Biochemist: What surface of the target does the binder cover?

Structural biologist: A patch of strands and loops, rich in arginine and lysine, on malonate decarboxylase holo-[acyl-carrier-protein] synthase. The structures and outcomes here all come from a prediction model, and real binding may differ.

Biochemist: The target sequence is: MVMKLKLEAHDLLWGMTVDCLADDAPHWVKEVLQRGDPVVVRRAITPVDQVAVGIRGQFRHQRYAAQMPRSAISRQLKPEALTRIDTQQFEHLAERLKSISSIMKNFSGCWGYTGSFGFELATGIKTVTEQSDIDLLIRTEQPFPKKQAVELLEYFQQAGLNVDVQLQLSQGGLALKEWVRNSGKVLLKRPEGAVLVENPWN

The starting design, a 73-residue minibinder, is: MTEEKKKEIFEEFEKKIKELFWEEIDDDEFEKKYSKLIKEYSKKLAPYIKQGKLSVDEFVENLAEIYVKYYDI

The two are predicted to dock like this:
């Protein structure tokens, strides 16, 4: 039985070490890896034995694109697994987690936490502030109904939550807000780059 | 208006966006500067769009490429 799924954008990966970095990598990147923090799978073209990852520091400008060997992965965690963990240790997130769970309860599809919420839920490291956006992903291989998208965004707004939702599909990702507001084409983020398409599911 | 001039405008745009991504500023100031920069270069490239030498889709895709490559990490 395969215990891990394929690597997908927004998955958290452990196992990357300073040895995986270019010699000129900033010191803060080395510190992140030395702490044992996970890295985030990103969309990029890589050799088959590598995976493209992103590393974030404490500040907005601390964003670093890298690659790690697939053989170095010691642990993988998908965003959707974070909706099923015991959240009682996350008291300062409780109201927002409860609100999101309540809204998403009527959604039958696959969804999960990404961004700072996902990171804190996965690691226990306090990362989320009151100003933090809530980042979610929804996996869908079928066209996402625009009426459902509008309703979902309205529920988040009515709850007073700043929620960024990415639709994740086999071809790439697109923002839910873009899907709702487009004038005919939407921006699809793929490993080979960003492209405007009329139907992201074709 | 020439292909050389259009290329120079895009190169200048990419350079300024990259510099902005590395600035040590908060999210609010970043969003203000980012929006202003996009507006500035939209105006510079508008004549090329009107002449059919640049499509709106091509402009949006180029901007998205820069954003995804350097910031959406």
């Amino acid at each position: 039985m395969v215990m891990k799924l394929k690597l997908e954008a927004h998955d958290l990966l452990w196992g990357m070490t300073v040895d995986c970095l270019a010699d000129d990598a900033p010191h803060w990147v080395k510190e992140v890896l030395q702490r044992g923090d996970p890295v985030v799978v990103r969309r990029a073209i890589t050799p088959v034995d590598q995976v493209a990852v992103g590393i974030r520091g404490q500040f907005r400008h601390q964003r670093y694109a890298a690659q790690m060997p697939r053989s170095a992965i010691s642990r993988q965690l998908k965003p959707e697994a974070l909706t099923r963990i015991d959240t009682q240790q996350f008291e300062h997130l409780a109201e927002r987690l409860k609100s999101i769970s309540s809204i998403m309860k009527n959604f039958s599809g696959c969804w999960g936490y990404t961004g700072s919420f996902g990171f804190e839920l996965a690691t226990g490291i306090k990362t989320v502030t009151e100003q933090s956006d809530i980042d979610l992903l929804i996996r869908t291989e079928q066209p996402f109904p625009k009426k459902q998208a509008v309703e979902l965004l309205e529920y988040f707004q009515q709850a007073g939550l700043n929620v960024d939702v990415q639709l994740q599909l086999s071809q790439g990702g697109l923002a839910l807000k873009e899907w709702v507001r487009n004038s005919g084409k939407v921006l699809l983020k793929r490993p080979e780059g960003a492209v405007l398409v009329e139907n992201p599911w074709n | 208006m020439t292909e050389e001039k259009k290329k120079e405008i895009f190169e200048e745009f990419e350079k300024k966006i990259k510099e902005l991504f590395w600035e040590e500023i908060d999210d609010d100031e970043f969003e203000k500067k980012y929006s202003k920069l996009i507006k500035e270069y939209s105006k510079k490239l508008a004549p090329y769009i009107k002449q059919g030498k640049l499509s709106v889709d091509e402009f949006v895709e180029n901007l998205a490429e820069i954003y995804v490559k350097y910031y959406d990490i």

What does E19→K/I73→F do to the binder?

Structural biologist: It is predicted to improve binding. Position 19, in the first helix, has no lasting target contact either way. At the C-terminus, I73 lies against target G54, R63, Y64 and A65. F73 gives up A65 but adds V40, R42 and I55, and its backbone hydrogen-bonds to R63 as well as R56. The broader ring plausibly fills this site better, though the edits aren't separated. Both carry forward in the incumbent, our best design so far.

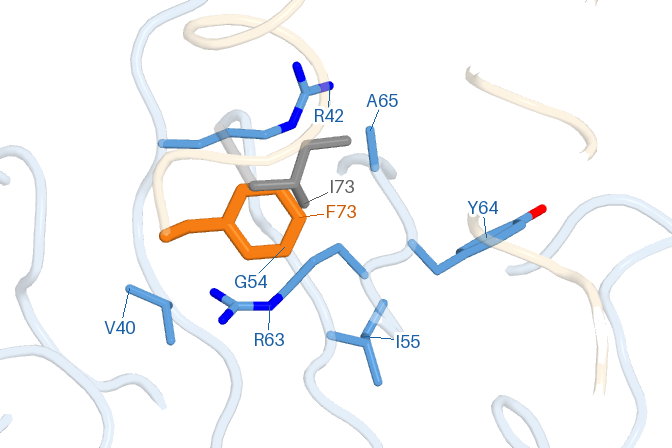
Binder I73→F near target V40, R42, G54 and R63, with the old side chain gray, the new one orange and target residues blue. Each close-up shows one of several predicted models, with close polar atoms joined by dashes; the discussion ignores those that don't recur across predictions.

Biochemist: What about D72→Y, next door?

Structural biologist: That is predicted to destabilize the complex severely. In the incumbent, binder D72 forms salt bridges with target R43 and K189. Tyrosine instead touches target H10 and hydrogen-bonds to Q166, apparently a poor substitute for a negative charge between two positive ones.

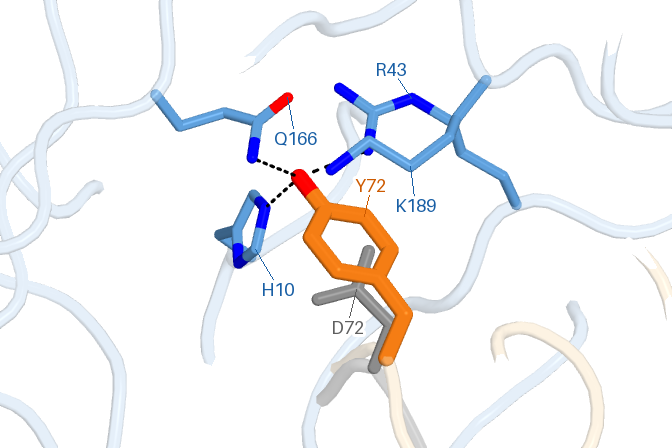
Binder D72→Y with target H10, R43, Q166 and K189.

Biochemist: And Y71→F/F73→I?

Structural biologist: The pair is predicted to impair binding. Binder Y71, near the end of the third helix, rests on target H61 and R63 and hydrogen-bonds to the R60 backbone. Phenylalanine retains only a backbone bond to R63. Meanwhile I73 loses target V40, R42 and I55. Either loss could be responsible.

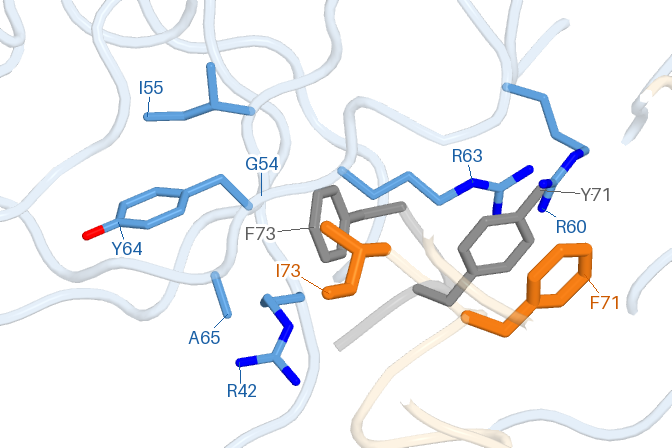
Binder Y71→F/F73→I with target R42, I55, R60 and R63.

Biochemist: How does W22→T, in the first helix, fare?

Structural biologist: It is predicted to stabilize the complex. The tryptophan sits against target P26 and Y64, whereas T22 makes a backbone hydrogen bond to target W28. Binder F21 and E23 gain backbone bonds to target R63 and Q62, and binder E24 meets target F59. I infer that removing bulk lets this stretch of main chain settle against the target. T22 joins the incumbent.

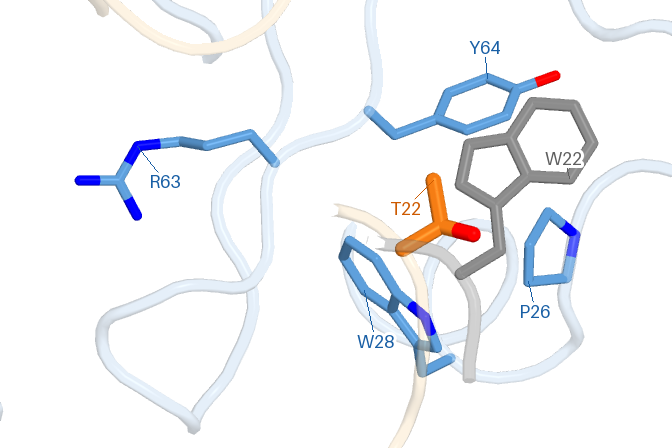
Binder W22→T with target P26, W28, R63 and Y64.

Biochemist: What happens with Y71→D?

Structural biologist: It is predicted to be highly damaging. Aspartate gains a salt bridge with target R63 but forfeits the ring's packing against H61 and R63, and the backbone bonds from binder residues 21 to 23 disappear. Even beside an arginine, covering the surface seems to matter more here than matching its charge.

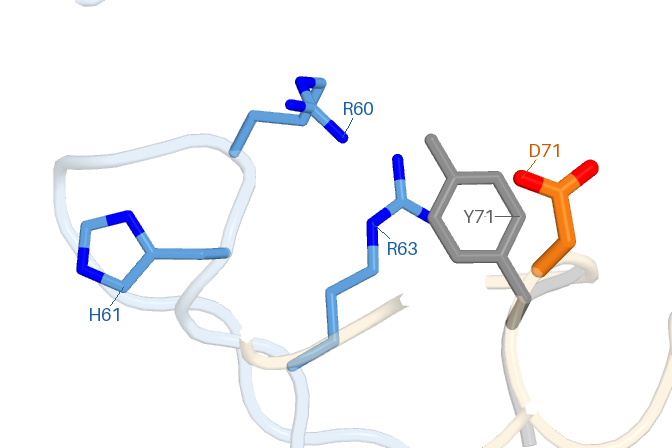
Binder Y71→D with target R60, H61 and R63.

Biochemist: Take D26→S/V68→T.

Structural biologist: Predicted binding is impaired. Binder loop residue D26 only grazes target F59, and serine makes no regular contact. In the third helix, T68 lies against target R43 and K189 just as valine does. A hydroxyl may suit their hydrocarbon stems less than a methyl, but the local contacts don't settle it. The backbone bonds of binder 21 to 23 are lost again.

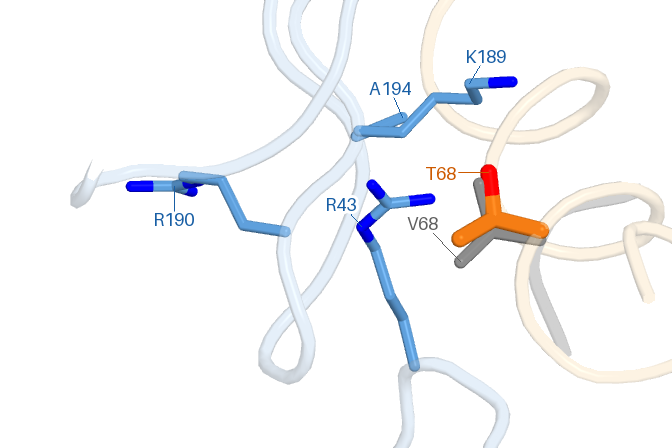
Binder V68→T with target R43, K189, R190 and A194.

Biochemist: What does F30→Q/D57→W do?

Structural biologist: It is predicted to destabilize the complex greatly. Binder position 30, in the second helix, touches target H61 with either side chain. D57, in the third, pairs with target K185; tryptophan still contacts K185 and L196 but cannot make the salt bridge. The same three backbone bonds go too. The missing charge, the added bulk or the lost ring at 30 could each contribute.

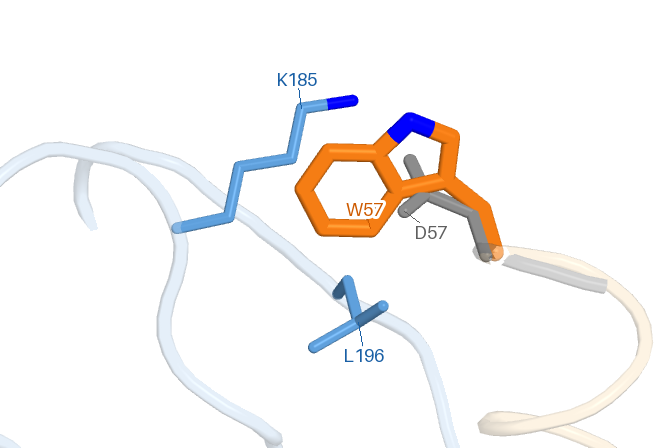
Binder D57→W with target K185 and L196.

Biochemist: And T22→S/A46→L?

Structural biologist: This variant is predicted to be tolerated, with no clear gain, so the incumbent stays. Binder S22 keeps the bond to target W28, as one might expect of a main-chain interaction. Position 46, in the second helix, has no persistent target contact as alanine or leucine.

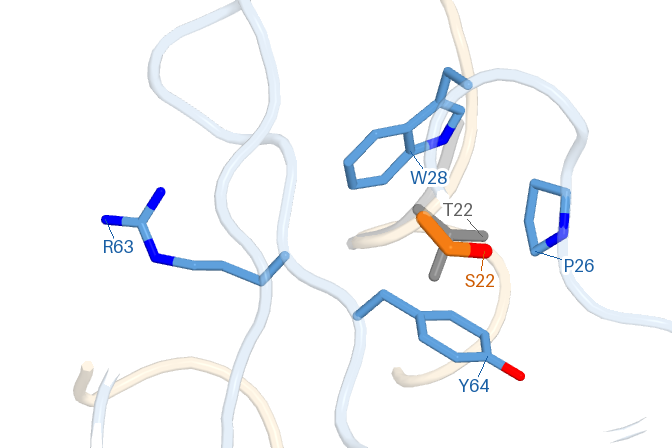
Binder T22→S with target P26, W28, R63 and Y64.

Biochemist: What about V60→K/E61→L, in the third helix?

Structural biologist: Predicted binding is essentially unchanged, and neither edit is kept. Binder K60 loses valine's contact with target L196. L61 covers target A194, V195 and L196 as glutamate does, without the hydrogen bond to the L196 backbone. Binder D57 also loses its bridge to target K185, so that bridge looks dispensable, at least in this variant.

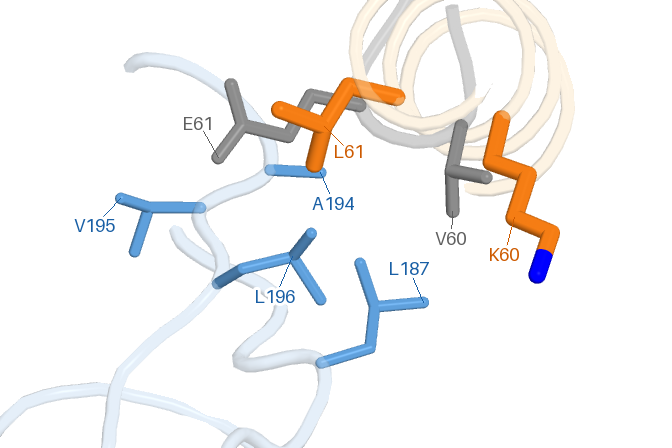
Binder V60→K/E61→L with target L187, A194, V195 and L196.

Biochemist: How does K69→E/Y71→M compare?

Structural biologist: It is predicted to impair binding badly. Binder K69 makes a backbone hydrogen bond to target R42, while E69 only brushes A65. Methionine scarcely reaches target R63, where tyrosine covers both H61 and R63. The binder also shifts on the target. This fits a need for a ring at 71, although the edit at 69 may share the blame.

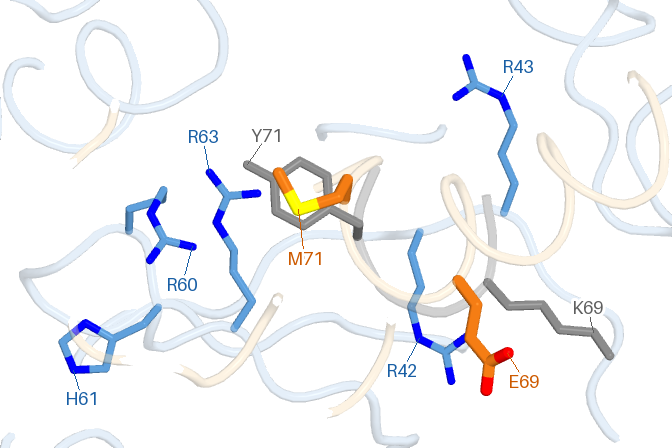
Binder K69→E/Y71→M with target R42, H61 and R63.

Biochemist: And E65→S/Y71→W?

Structural biologist: That pair is predicted to be advantageous. In the third helix, binder E65 leans on target G193, whereas serine hydrogen-bonds to the A194 backbone. W71 retains tyrosine's contacts with target H61 and R63 and extends to R60. A broad indole suits histidine and arginine, which both offer flat faces. Either edit might supply the gain, and both enter the incumbent.

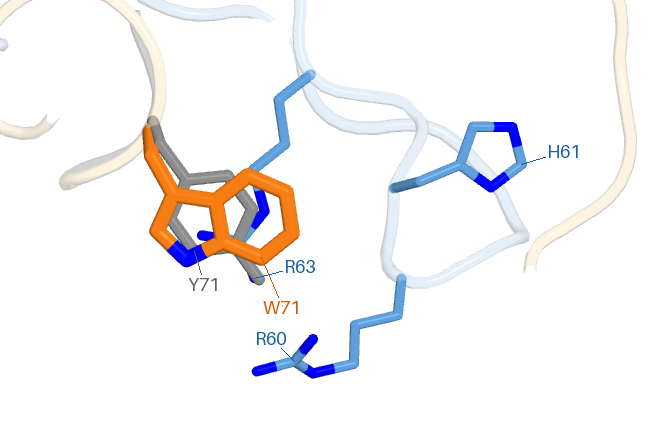
Binder Y71→W with target R60, H61 and R63.

Biochemist: What comes of E24→A/F73→I?

Structural biologist: The complex is predicted to be destabilized. Binder E24, in the first loop, touches target P26 and hydrogen-bonds to the H27 backbone; alanine contacts target H61 instead. I73 keeps its backbone bonds but no longer packs against target R63 and Y64. The smaller terminal side chain is a plausible cause, though not an isolated one.

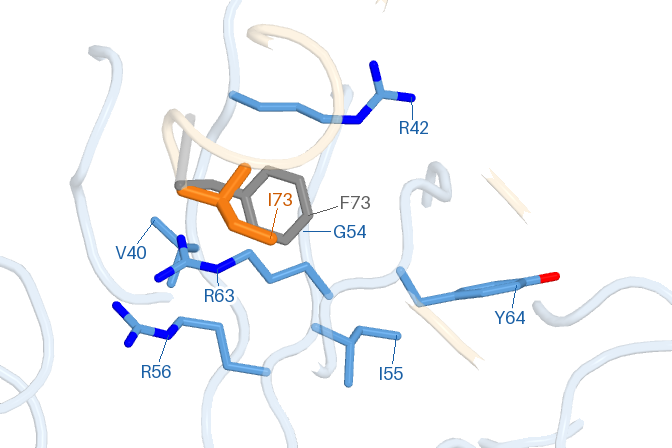
Binder F73→I with target V40, R42, R63 and Y64.

Biochemist: And E24→M/D26→S?

Structural biologist: It is predicted to be neutral, leaving the incumbent in place. Binder M24 trades glutamate's contacts for packing against target W28 and F59, and position 26 stays at the fringe of the interface. This loop seems to have alternative ways of fitting. Since S26 is accommodated here, suspicion in the D26→S/V68→T variant leans toward T68.

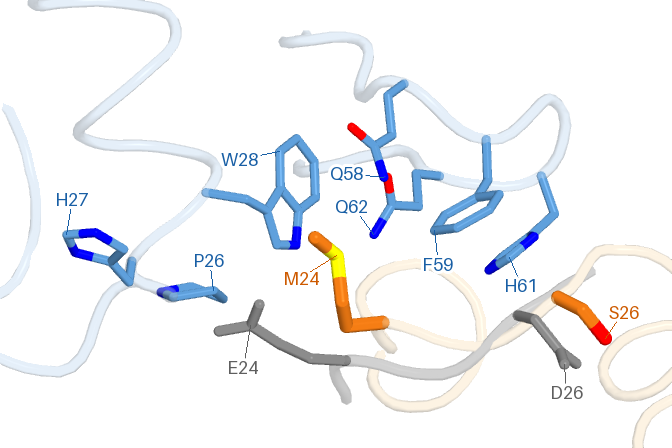
Binder E24→M/D26→S with target P26, H27, W28, F59 and H61.

Biochemist: What does E24→I/F73→Y give?

Structural biologist: It is predicted to be damaging. Binder I24 loses glutamate's contacts and finds no stable replacements. Y73 keeps most of phenylalanine's packing, except against target Y64, and adds hydrogen bonds to the backbones of target Y64 and A65. Those may not repay the cost of taking a hydroxyl out of water, or the loss may come from position 24.

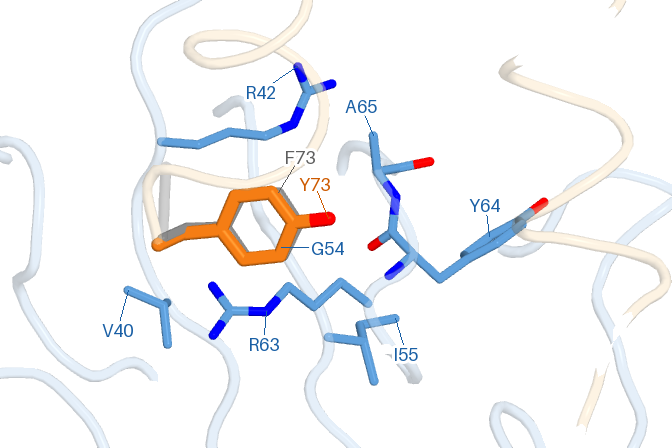
Binder F73→Y with target V40, R42, Y64 and A65.

Biochemist: What about F21→M/F73→I?

Structural biologist: The prediction is impaired binding. In the binder's first helix, M21 lies against target R63 just as phenylalanine does. I73 loses contact with target Y64 and the backbone bond to R63. Every variant that restores this isoleucine falls behind, which points to the phenylalanine, though each carries a second edit.

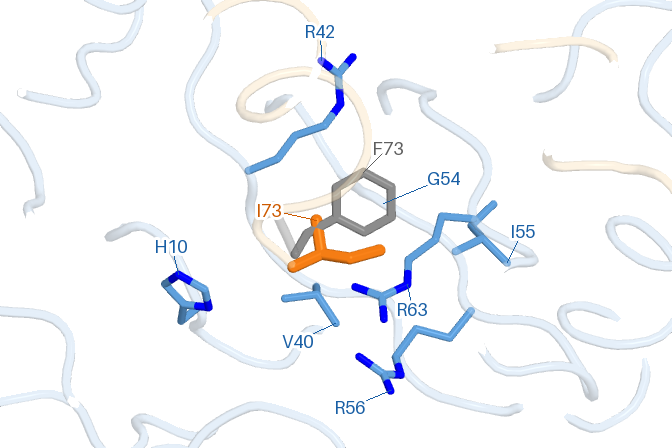
Binder F73→I with target V40, R42, R56 and R63.

Biochemist: And W71→Q?

Structural biologist: It is predicted to destabilize the complex sharply. Glutamine preserves the backbone bond to target R63 but none of the packing against R60, H61 and R63, and binder V68 loses touch with target R43. As a lone edit, it is good evidence that the ring's coverage matters.

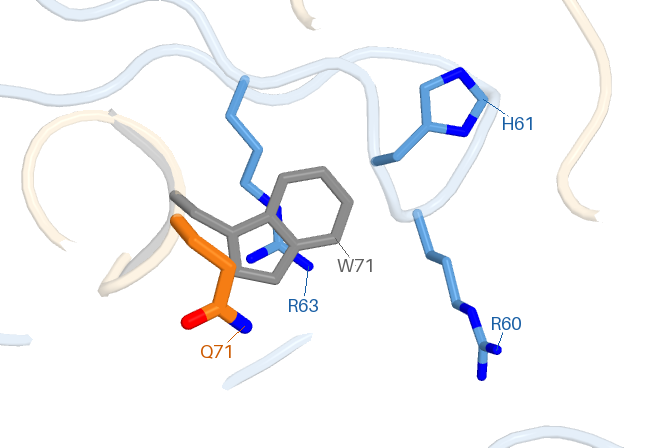
Binder W71→Q with target R60, H61 and R63.

Biochemist: How does F30→M/D57→R fare?

Structural biologist: This variant is predicted to impair binding. Binder M30 still touches target H61. R57 hydrogen-bonds to the target's L196 backbone, but places a positive charge beside K185, where aspartate makes a salt bridge. Repulsion is a reasonable guess, although losing the ring at 30 may also count.

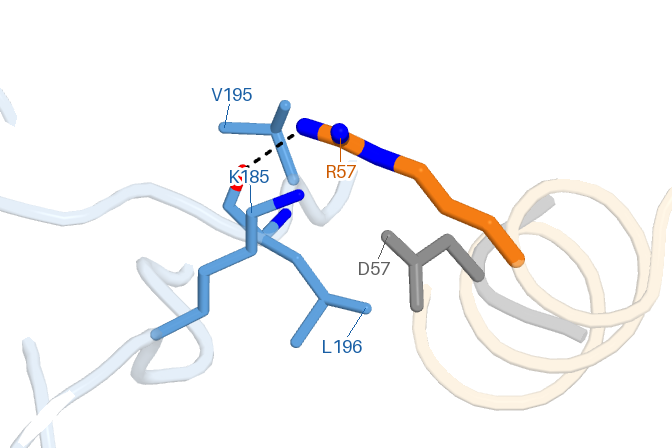
Binder D57→R with target K185, V195 and L196.

Biochemist: Which design comes out best overall?

Structural biologist: The incumbent carrying E19→K/W22→T/E65→S/Y71→W/I73→F. It is predicted to bind far better than the starting design, with a confidently modelled interface.

Its sequence is: MTEEKKKEIFEEFEKKIKKLFTEEIDDDEFEKKYSKLIKEYSKKLAPYIKQGKLSVDEFVENLASIYVKYWDF

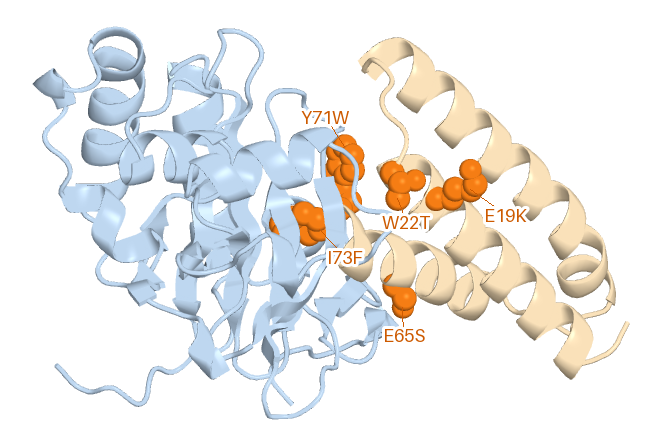
The final complex, with the target pale blue, the binder pale orange and side chains that differ from the start as orange spheres.

Biochemist: So what does this target want from a binder?

Structural biologist: Above all, the predictions favor an aromatic, acidic, aromatic run at the binder's C-terminus. Position 71 calls for tryptophan or tyrosine across target H61 and R63. Position 72 calls for aspartate between target R43 and K189. At 73, phenylalanine appears best among those tried, spanning target V40, R42, G54, R56, R63 and Y64. A small residue, threonine or serine, is favored at binder 22.

The third helix supplies further support, on less direct evidence: aspartate at 57 near target K185, serine at 65 by the A194 backbone, and valine at 68 against R43 and K189. Binder positions 26, 46, 60 and 61 look more forgiving.

The predictions argue against aspartate or glutamine at 71, trading the charge at 72 for a ring, and tryptophan at 22. More tentatively, they disfavor isoleucine at 73 and bulky or positive residues at 57. On this basic surface, a new salt bridge or hydrogen bond need not make up for lost aromatic packing.